The target is a ferredoxin from Eubacteriales, or possibly one domain of it. The binding site spans several strands and their neighbouring loops, and mixes aromatic, aliphatic and acidic side chains with exposed backbone.

Target sequence: MHYVPACVHPEEGQKAEEVFIWTGADYDPGADLLAVTGCIWACPYSTIVLDFSCPLQPQPPEHWLDLRHIVDPDNTRFDDIEFVRWRSDALLLRCCDTENGRWKEARVSLERLQSVMSRYQKE

The starting design is a 70-residue minibinder that faces this site with a sheet of four strands: LDPKFLPVIEELRKILGPDVKSIDDPVIQIFKQGENTYAVVAQEGNRRAVGIVKTEGDKATILKQQLFIQ

Backbone model:
Amino acid sequence: MHYVPACVHPEEGQKAEEVFIWTGADYDPGADLLAVTGCIWACPYSTIVLDFSCPLQPQPPEHWLDLRHIVDPDNTRFDDIEFVRWRSDALLLRCCDTENGRWKEARVSLERLQSVMSRYQKE
Amino acid sequence: LDPKFLPVIEELRKILGPDVKSIDDPVIQIFKQGENTYAVVAQEGNRRAVGIVKTEGDKATILKQQLFIQ
Repeated sequence: MHYVPACVHPEEGQKAEEVFIWTGADYDPGADLLAVTGCIWACPYSTIVLDFSCPLQPQPPEHWLDLRHIVDPDNTRFDDIEFVRWRSDALLLRCCDTENGRWKEARVSLERLQSVMSRYQKE
Repeated sequence: LDPKFLPVIEELRKILGPDVKSIDDPVIQIFKQGENTYAVVAQEGNRRAVGIVKTEGDKATILKQQLFIQ
């Protein structure tokens, strides 16, 4: 699994324009997860997932789940990846195909989200 | 800014850091989730305090809050 630019923690000396800007946030109380849509300036929109189940422990950006890693791990298929809504068993996205500009619906199951998130917190 | 969120913003400032009140005001974003539910974000620098907020009339209550450091 790769860390993609939408969740890149700025290295020391990096410019402020490399910071991920939040343009939308949507909380699912059933999963205790927050979906955040945003972008780095002049870059495609992405959607990240943040864990709210352990609110006393701040999460560094390396532990934020960028959904591009799930739906486009090689970063070759989609430009924008935007949050649509939570469902009872999944998160819905719309993804813009790089080659033809058409929007495709994508689904990431809550089971998969929780499985990936638990790897970051196994210690 | 709807004044019912001011107490929420004050609570979020507490988790941003010890000197928030004496330096600069945080940037505030309010994202509506539903009729009476919001995600409220207070950001200073690379730190974002996020509260999940429920409203009833003129009253807003934080249900959960978390700090995210970019």

All structures here are computed rather than measured, as is every verdict on whether a mutation helps, harms or leaves binding alone. Each candidate is made from the best design so far, called the template, and compared with it. Mutations always refer to the binder.

Compared with the starting design, does R48F have improved predicted binding? Yes, it improves greatly. On the binder's third strand, arginine lies against target W22 and hydrogen-bonds to the backbone of target F20. Phenylalanine gives up that bond but nestles among target V19, W22 and W64, which suggests that this nonpolar patch prefers a plain ring to a charged group. Elsewhere, the binder gains contacts with target P55 and L56, while binder K64 loses hold of target F52. This candidate becomes the template.

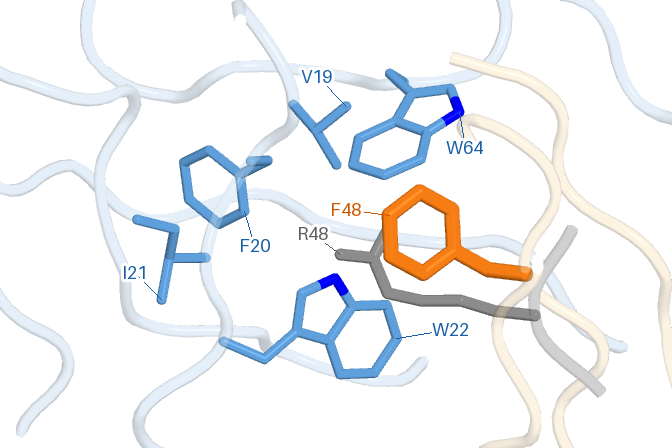
R48F beside target V19, F20, W22 and W64, with the old side chain in gray, the new one in orange and target residues in blue. Dashes in these pictures mark polar contacts in a single prediction; only those that persist from model to model count as bonds in the text.

Is the I69V candidate predicted to be a stronger binder than the template? No, it is about equivalent. On the fourth strand, isoleucine rests on target P58, and its backbone hydrogen-bonds to target Q59 and W64. Valine only grazes target W64. The contacts do not explain why this loss costs so little, and the template keeps I69.

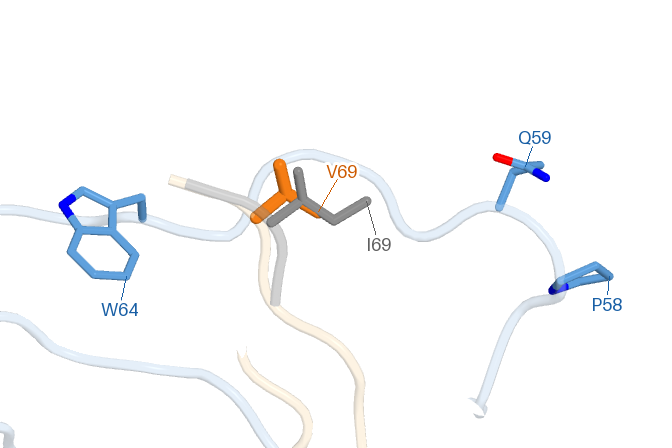
I69V with target P58, Q59 and W64.

Does K64A compromise predicted recognition of the target? Yes, severely. Binder K64, on the fourth strand, forms a salt bridge with target D32. Alanine has neither the charge nor the reach for this and merely brushes target Y27 and F52. The missing charge pair is the likely cause, though contacts with target L56 and Q57 also drop away elsewhere. The lysine stays.

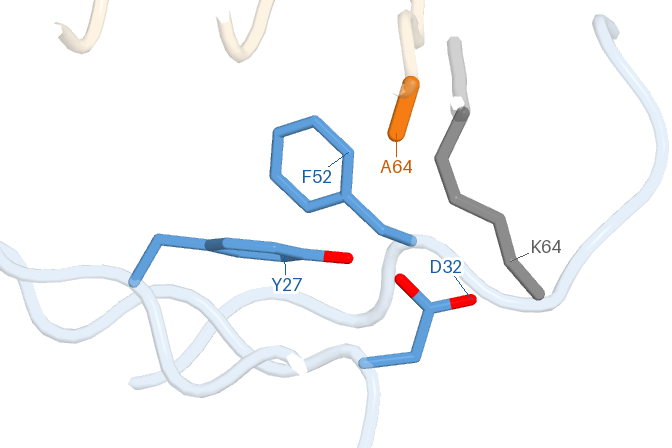
K64A with target Y27, D32 and F52.

Suppose the budget covers only candidates with improved predicted binding: does A39V qualify? It does, as modelled binding goes up. Alanine on the second strand scarcely reaches target A25, whereas valine sits against both A25 and L34 of the target. Its extra methyl groups probably fill a small nonpolar gap. A39V joins R48F in the template.

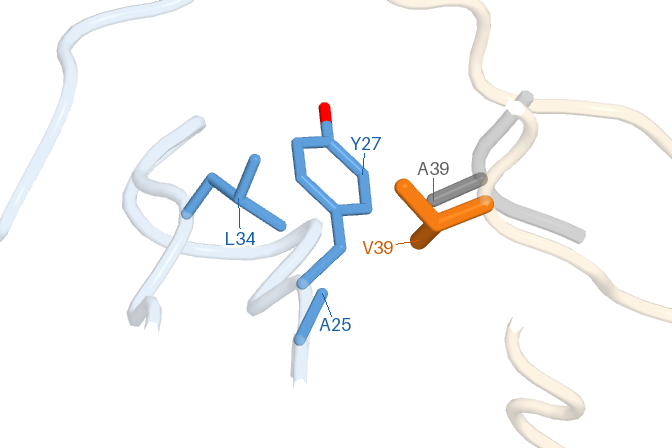
A39V with target A25, Y27 and L34.

Set against this template, does F48Q improve computed binding? No, it declines. Glutamine still lies against target W22 but lacks the ring's contacts with target V19 and W64, and binder Q70 loses its hydrogen bond to the backbone of target E18. A flexible polar side chain seems to cover this patch less well, so F48 is retained.

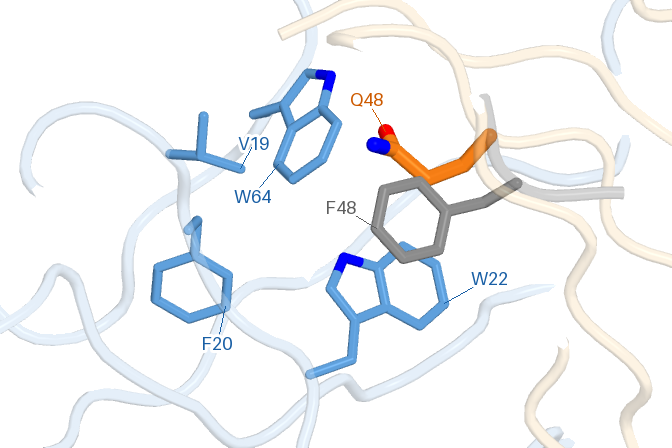
F48Q with target V19, F20, W22 and W64.

Is V39R expected to bind more strongly than the template? No, it is predicted to be far weaker. Valine fits against target A25 and L34, but the arginine candidate cannot be placed reliably on the target, so its contacts are unknown. A long, charged side chain plausibly has no room in a spot that suits a small nonpolar one. V39 remains.

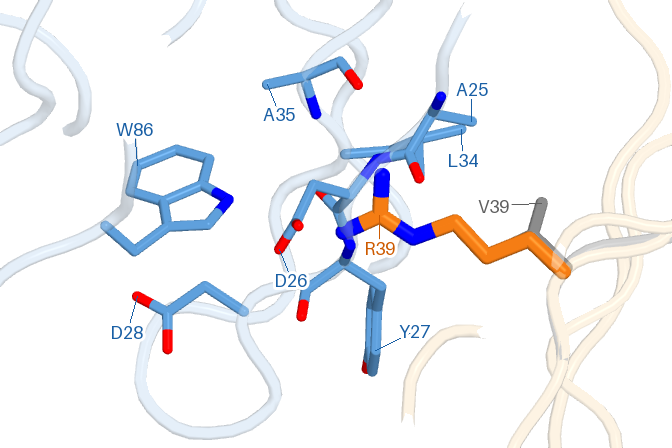
V39R laid onto the earlier design's pose, with nearby target residues including A25, D26, Y27 and L34.

Does P26M harm modelled recognition of the target? No, recognition is predicted to improve. The position lies in a binder loop, where neither proline nor methionine keeps up any contact with the target, so the contacts do not explain the gain. Releasing proline's constraint on the backbone might help the neighbouring strand settle, but that is conjecture. P26M is carried forward.

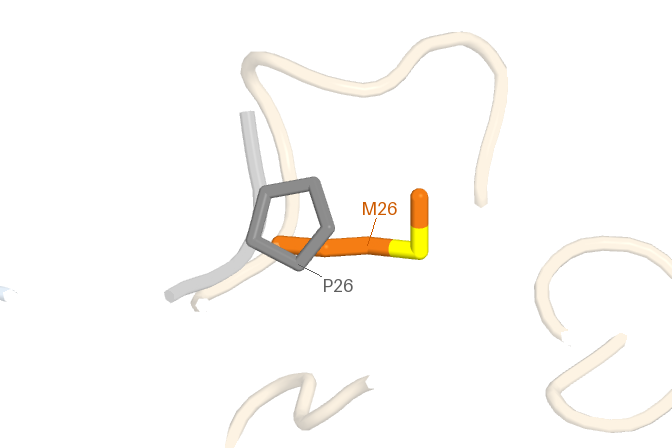
P26M, with no target residue near enough to be drawn.

If only a predicted gain earns a place in the budget, does Q29Y get one? It does not, because computed binding goes down. Glutamine on the first strand hydrogen-bonds to the backbone of target W22. Tyrosine leans against the same residue without making that bond, and the added surface apparently fails to repay the loss. The template keeps Q29.

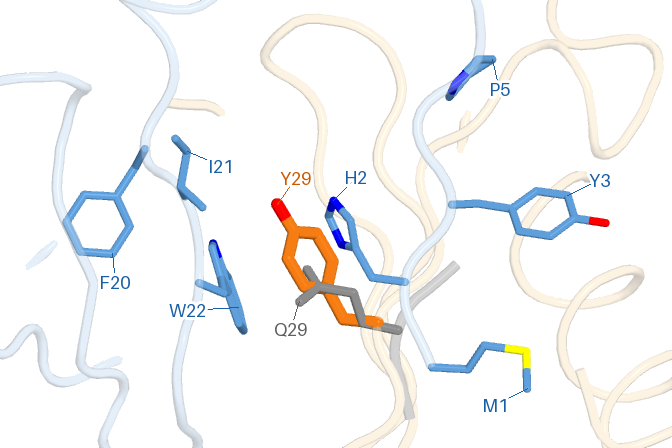
Q29Y with nearby target residues including Y3, P5, F20 and W22.

Does the F68V candidate improve on the template's predicted binding? No, it falls sharply. From the fourth strand, phenylalanine reaches target L50, D51, F52, Q59 and W64, of which valine retains only L50 and W64. Other contacts rearrange too, with binder F48 parting from target W64. Valine is probably too short to fill this broad pocket, and F68 stays.

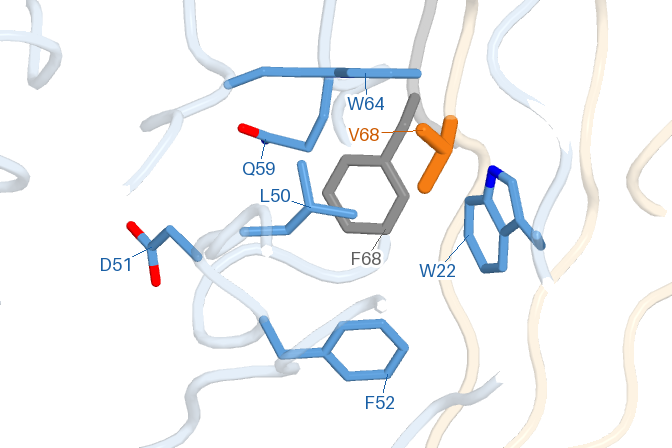
F68V with target L50, D51, F52, Q59 and W64.

Is V27E modelled as a stronger binder than the template? No, the two are roughly level. Neither valine nor glutamate at this first-strand position has a lasting contact with the target, which may be why a new charge is tolerated. Binder Q70 picks up target H2 and binder I15 leaves target L56, with no clear net effect. The mutation is not adopted.

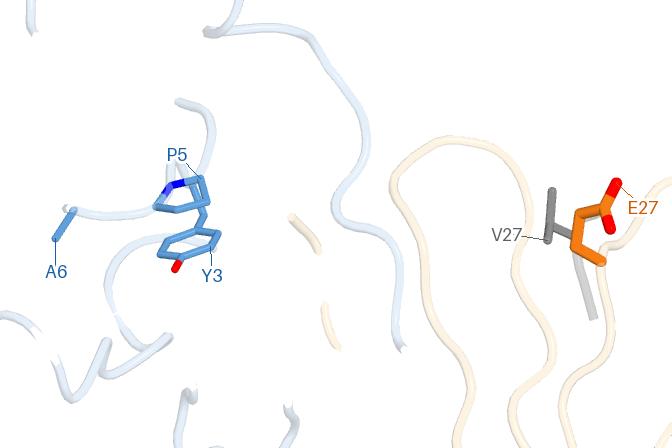
V27E with target Y3, P5 and A6.

Is F48L predicted to compromise recognition? Yes, modelled recognition suffers. In the current template, phenylalanine sits against target W22 and W64, and leucine reaches the same partners. A flat aromatic ring may meet these tryptophans better than a branched chain does. Contacts also shift around binder Q33, Q65 and Q70, so the cause may not be purely local. The template is unchanged.

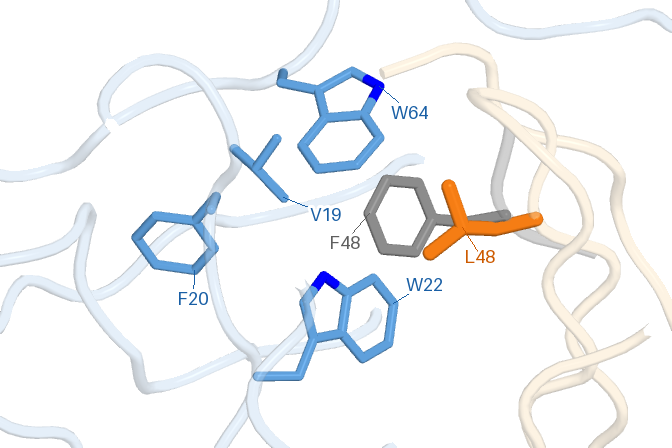
F48L with target V19, F20, W22 and W64.

With funds only for candidates expected to bind better, does F48W make the cut? It does not, as predicted binding drops steeply. Tryptophan keeps the contacts with target W22 and W64 and adds target V19. However, binder F68 loses target D51, and binder I69 loses both target P61 and its backbone hydrogen bond to target W64. The larger ring may fit only by disturbing the fourth strand. F48 is kept.

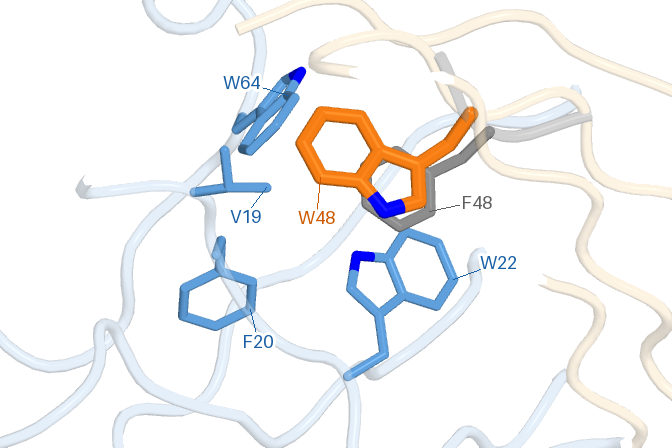
F48W with target V19, F20, W22 and W64.

Relative to the template, is binding predicted to improve with V41W? No, it declines greatly. Valine on the second strand rests against target W22, and tryptophan extends that contact to target P5. Despite some new contacts elsewhere, binder Q29, Q33 and Q66 lose hydrogen bonds to the target backbone at W22, A25 and P55, respectively. The extra bulk probably pushes the two surfaces out of alignment, and V41 stays.

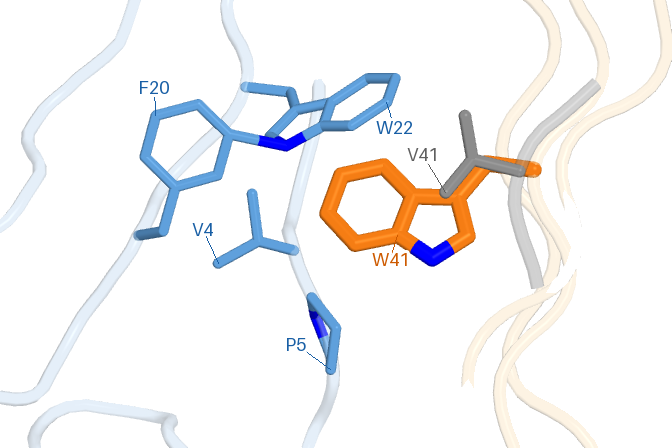
V41W with target V4, P5, F20 and W22.

Does I69N make a stronger predicted binder than the template? No, a weaker one. Isoleucine here lies along target P58, Q59 and P61, with backbone hydrogen bonds to target Q59 and W64. Asparagine only skims target P60 and W64, and binder F68 also loses touch with target W64. Since valine shed contacts in an earlier template at no clear cost, asparagine's polarity may matter more than the lost contacts themselves. I69 is retained.

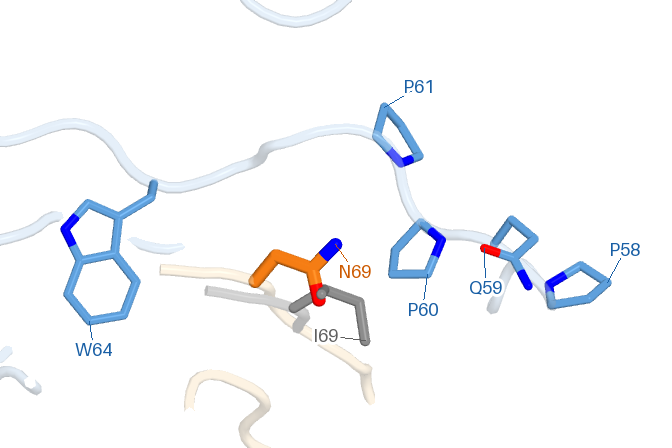
I69N with target P58, Q59, P60, P61 and W64.

Does F48M impair computed recognition of the target? Yes, badly. Methionine meets target W22 and W64 just as phenylalanine does, so the partners alone do not explain so large a drop. A flexible chain may support its surroundings less well than a rigid ring: binder F68 loses target D51, binder Q70 loses its bond to target E18, and binder Q33 changes partners. The candidate is set aside.

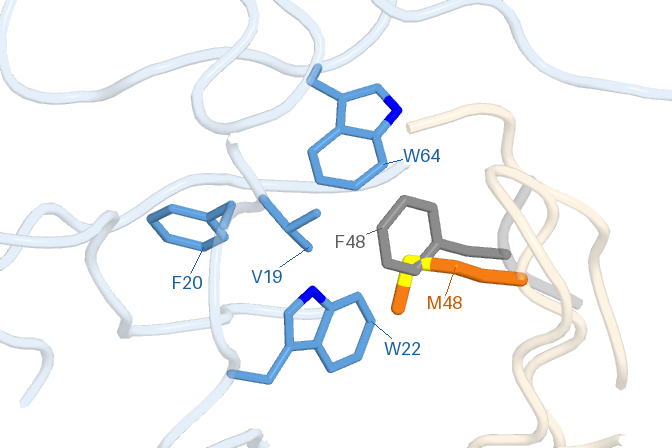
F48M with target V19, F20, W22 and W64.

On a budget reserved for predicted improvements, does F48Y qualify? It does not, since modelled binding goes down. Tyrosine preserves the ring's contacts with target W22 and W64 and adds a hydrogen bond to the backbone of target F20, as the original arginine did. That bond may not offset the cost of taking a hydroxyl out of water and fitting it into a snug site. Phenylalanine stays.

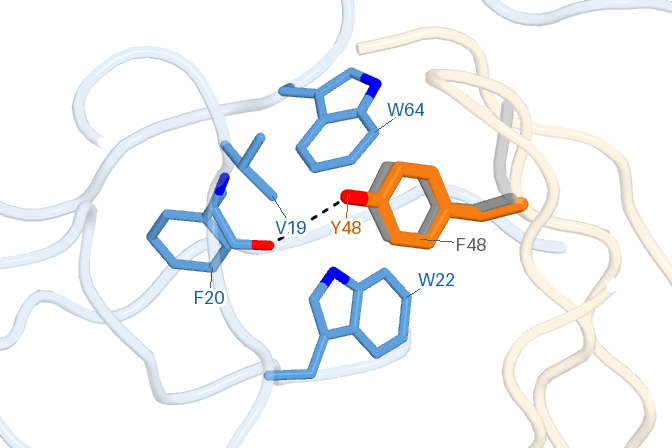
F48Y with target V19, F20, W22 and W64.

Next to the template, does F68K show improved computed binding? No, it shows a large decline. Lysine runs past target L50, Q59 and W64 but misses the ring's contacts with target D51 and F52, and the binder also loses contacts at target V19, P55 and P61. A slender, charged side chain is probably a poor filler for this largely nonpolar pocket, even with an aspartate nearby. The template keeps F68.

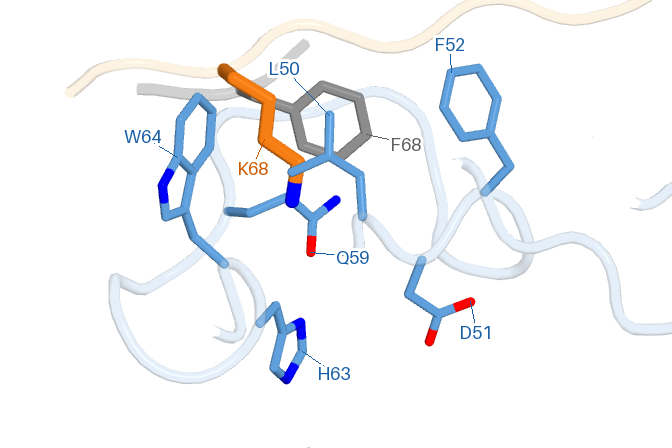
F68K with target L50, D51, F52, Q59 and W64.

Is the F68W candidate expected to be a stronger binder than the template? No, it is predicted to be weaker. Tryptophan holds on to target L50, D51 and Q59 but loses phenylalanine's aromatic partners, target F52 and W64. The setback is smaller than with valine or lysine, which suggests that the pocket favors a ring and also discriminates by shape. The mutation is not carried forward.

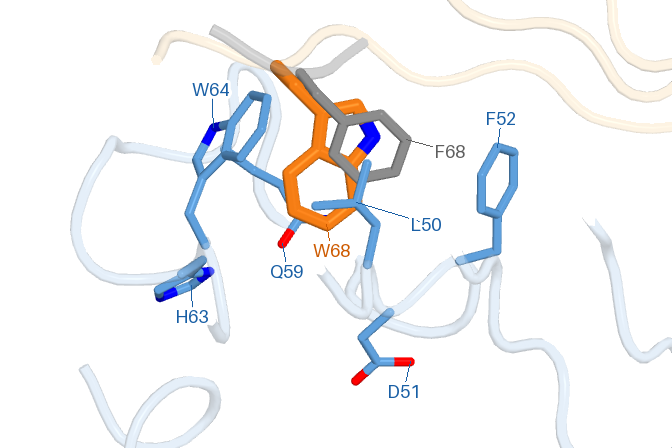
F68W with target L50, D51, F52, Q59 and W64.

Does Q70L compromise predicted recognition? Yes, to a large degree. At the binder's C-terminus, glutamine hydrogen-bonds to the backbone of target E18 and F20 while lying against target V19, F20 and W64. Leucine's side chain cannot make such bonds and keeps only target W64, and binder I69 slips off target P61. The amide probably fastens the end of the binder to this target loop, so Q70 stays.

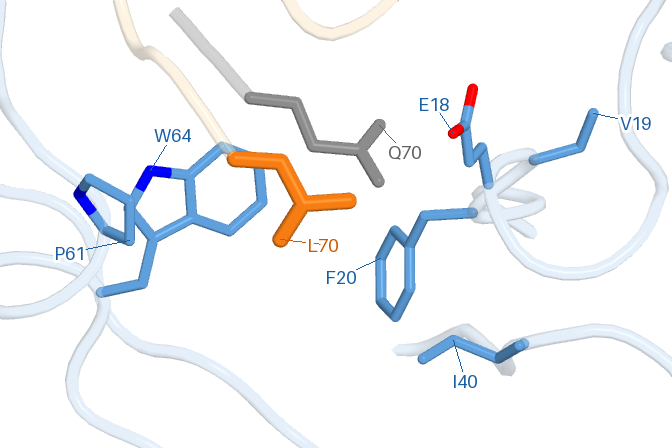
Q70L with target E18, V19, F20, P61 and W64.

The best design overall is P26M+A39V+R48F, which has a confidently modelled interface and is predicted to bind far better than the starting design.

Its sequence: LDPKFLPVIEELRKILGPDVKSIDDMVIQIFKQGENTYVVVAQEGNRFAVGIVKTEGDKATILKQQLFIQ

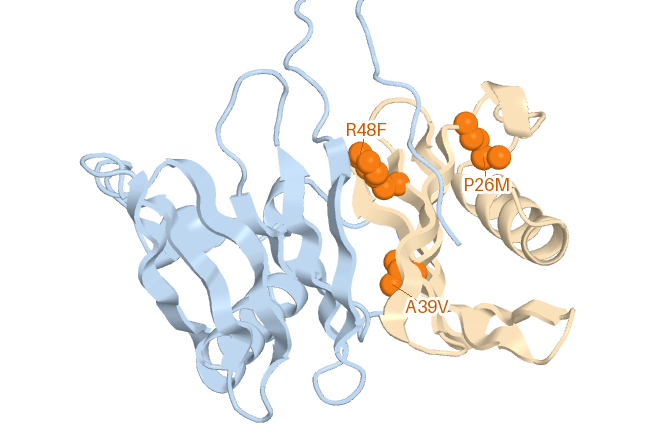
The whole final complex, with the target in pale blue, the binder in pale orange and the side chains of P26M+A39V+R48F as orange spheres.

The predictions favor a binder with a closely fitted nonpolar centre. Phenylalanine is preferred at binder position 48, against target W22 and W64, and at position 68, in the pocket around target L50, F52 and W64. Every alternative tried at either position fares worse, including larger aromatics. Valine suits binder positions 39 and 41, facing target A25 and L34 in the first case and target W22 in the second. Binder position 69 accepts isoleucine or valine better than polar asparagine.

Around that centre, the predictions favor particular polar partners: binder K64 for the salt bridge with target D32, and binder Q29 and Q70 for hydrogen bonds to the target backbone. Away from direct contact, methionine is preferred to proline at binder position 26 for reasons that remain unclear, and position 27 tolerates valine or glutamate. The changes they argue against are putting a charge at binder position 39, 48 or 68, crowding position 41 or 48 with tryptophan, shrinking either of the phenylalanines at 48 and 68, and trading the polar contacts at 29, 64 and 70 for more hydrophobic side chains.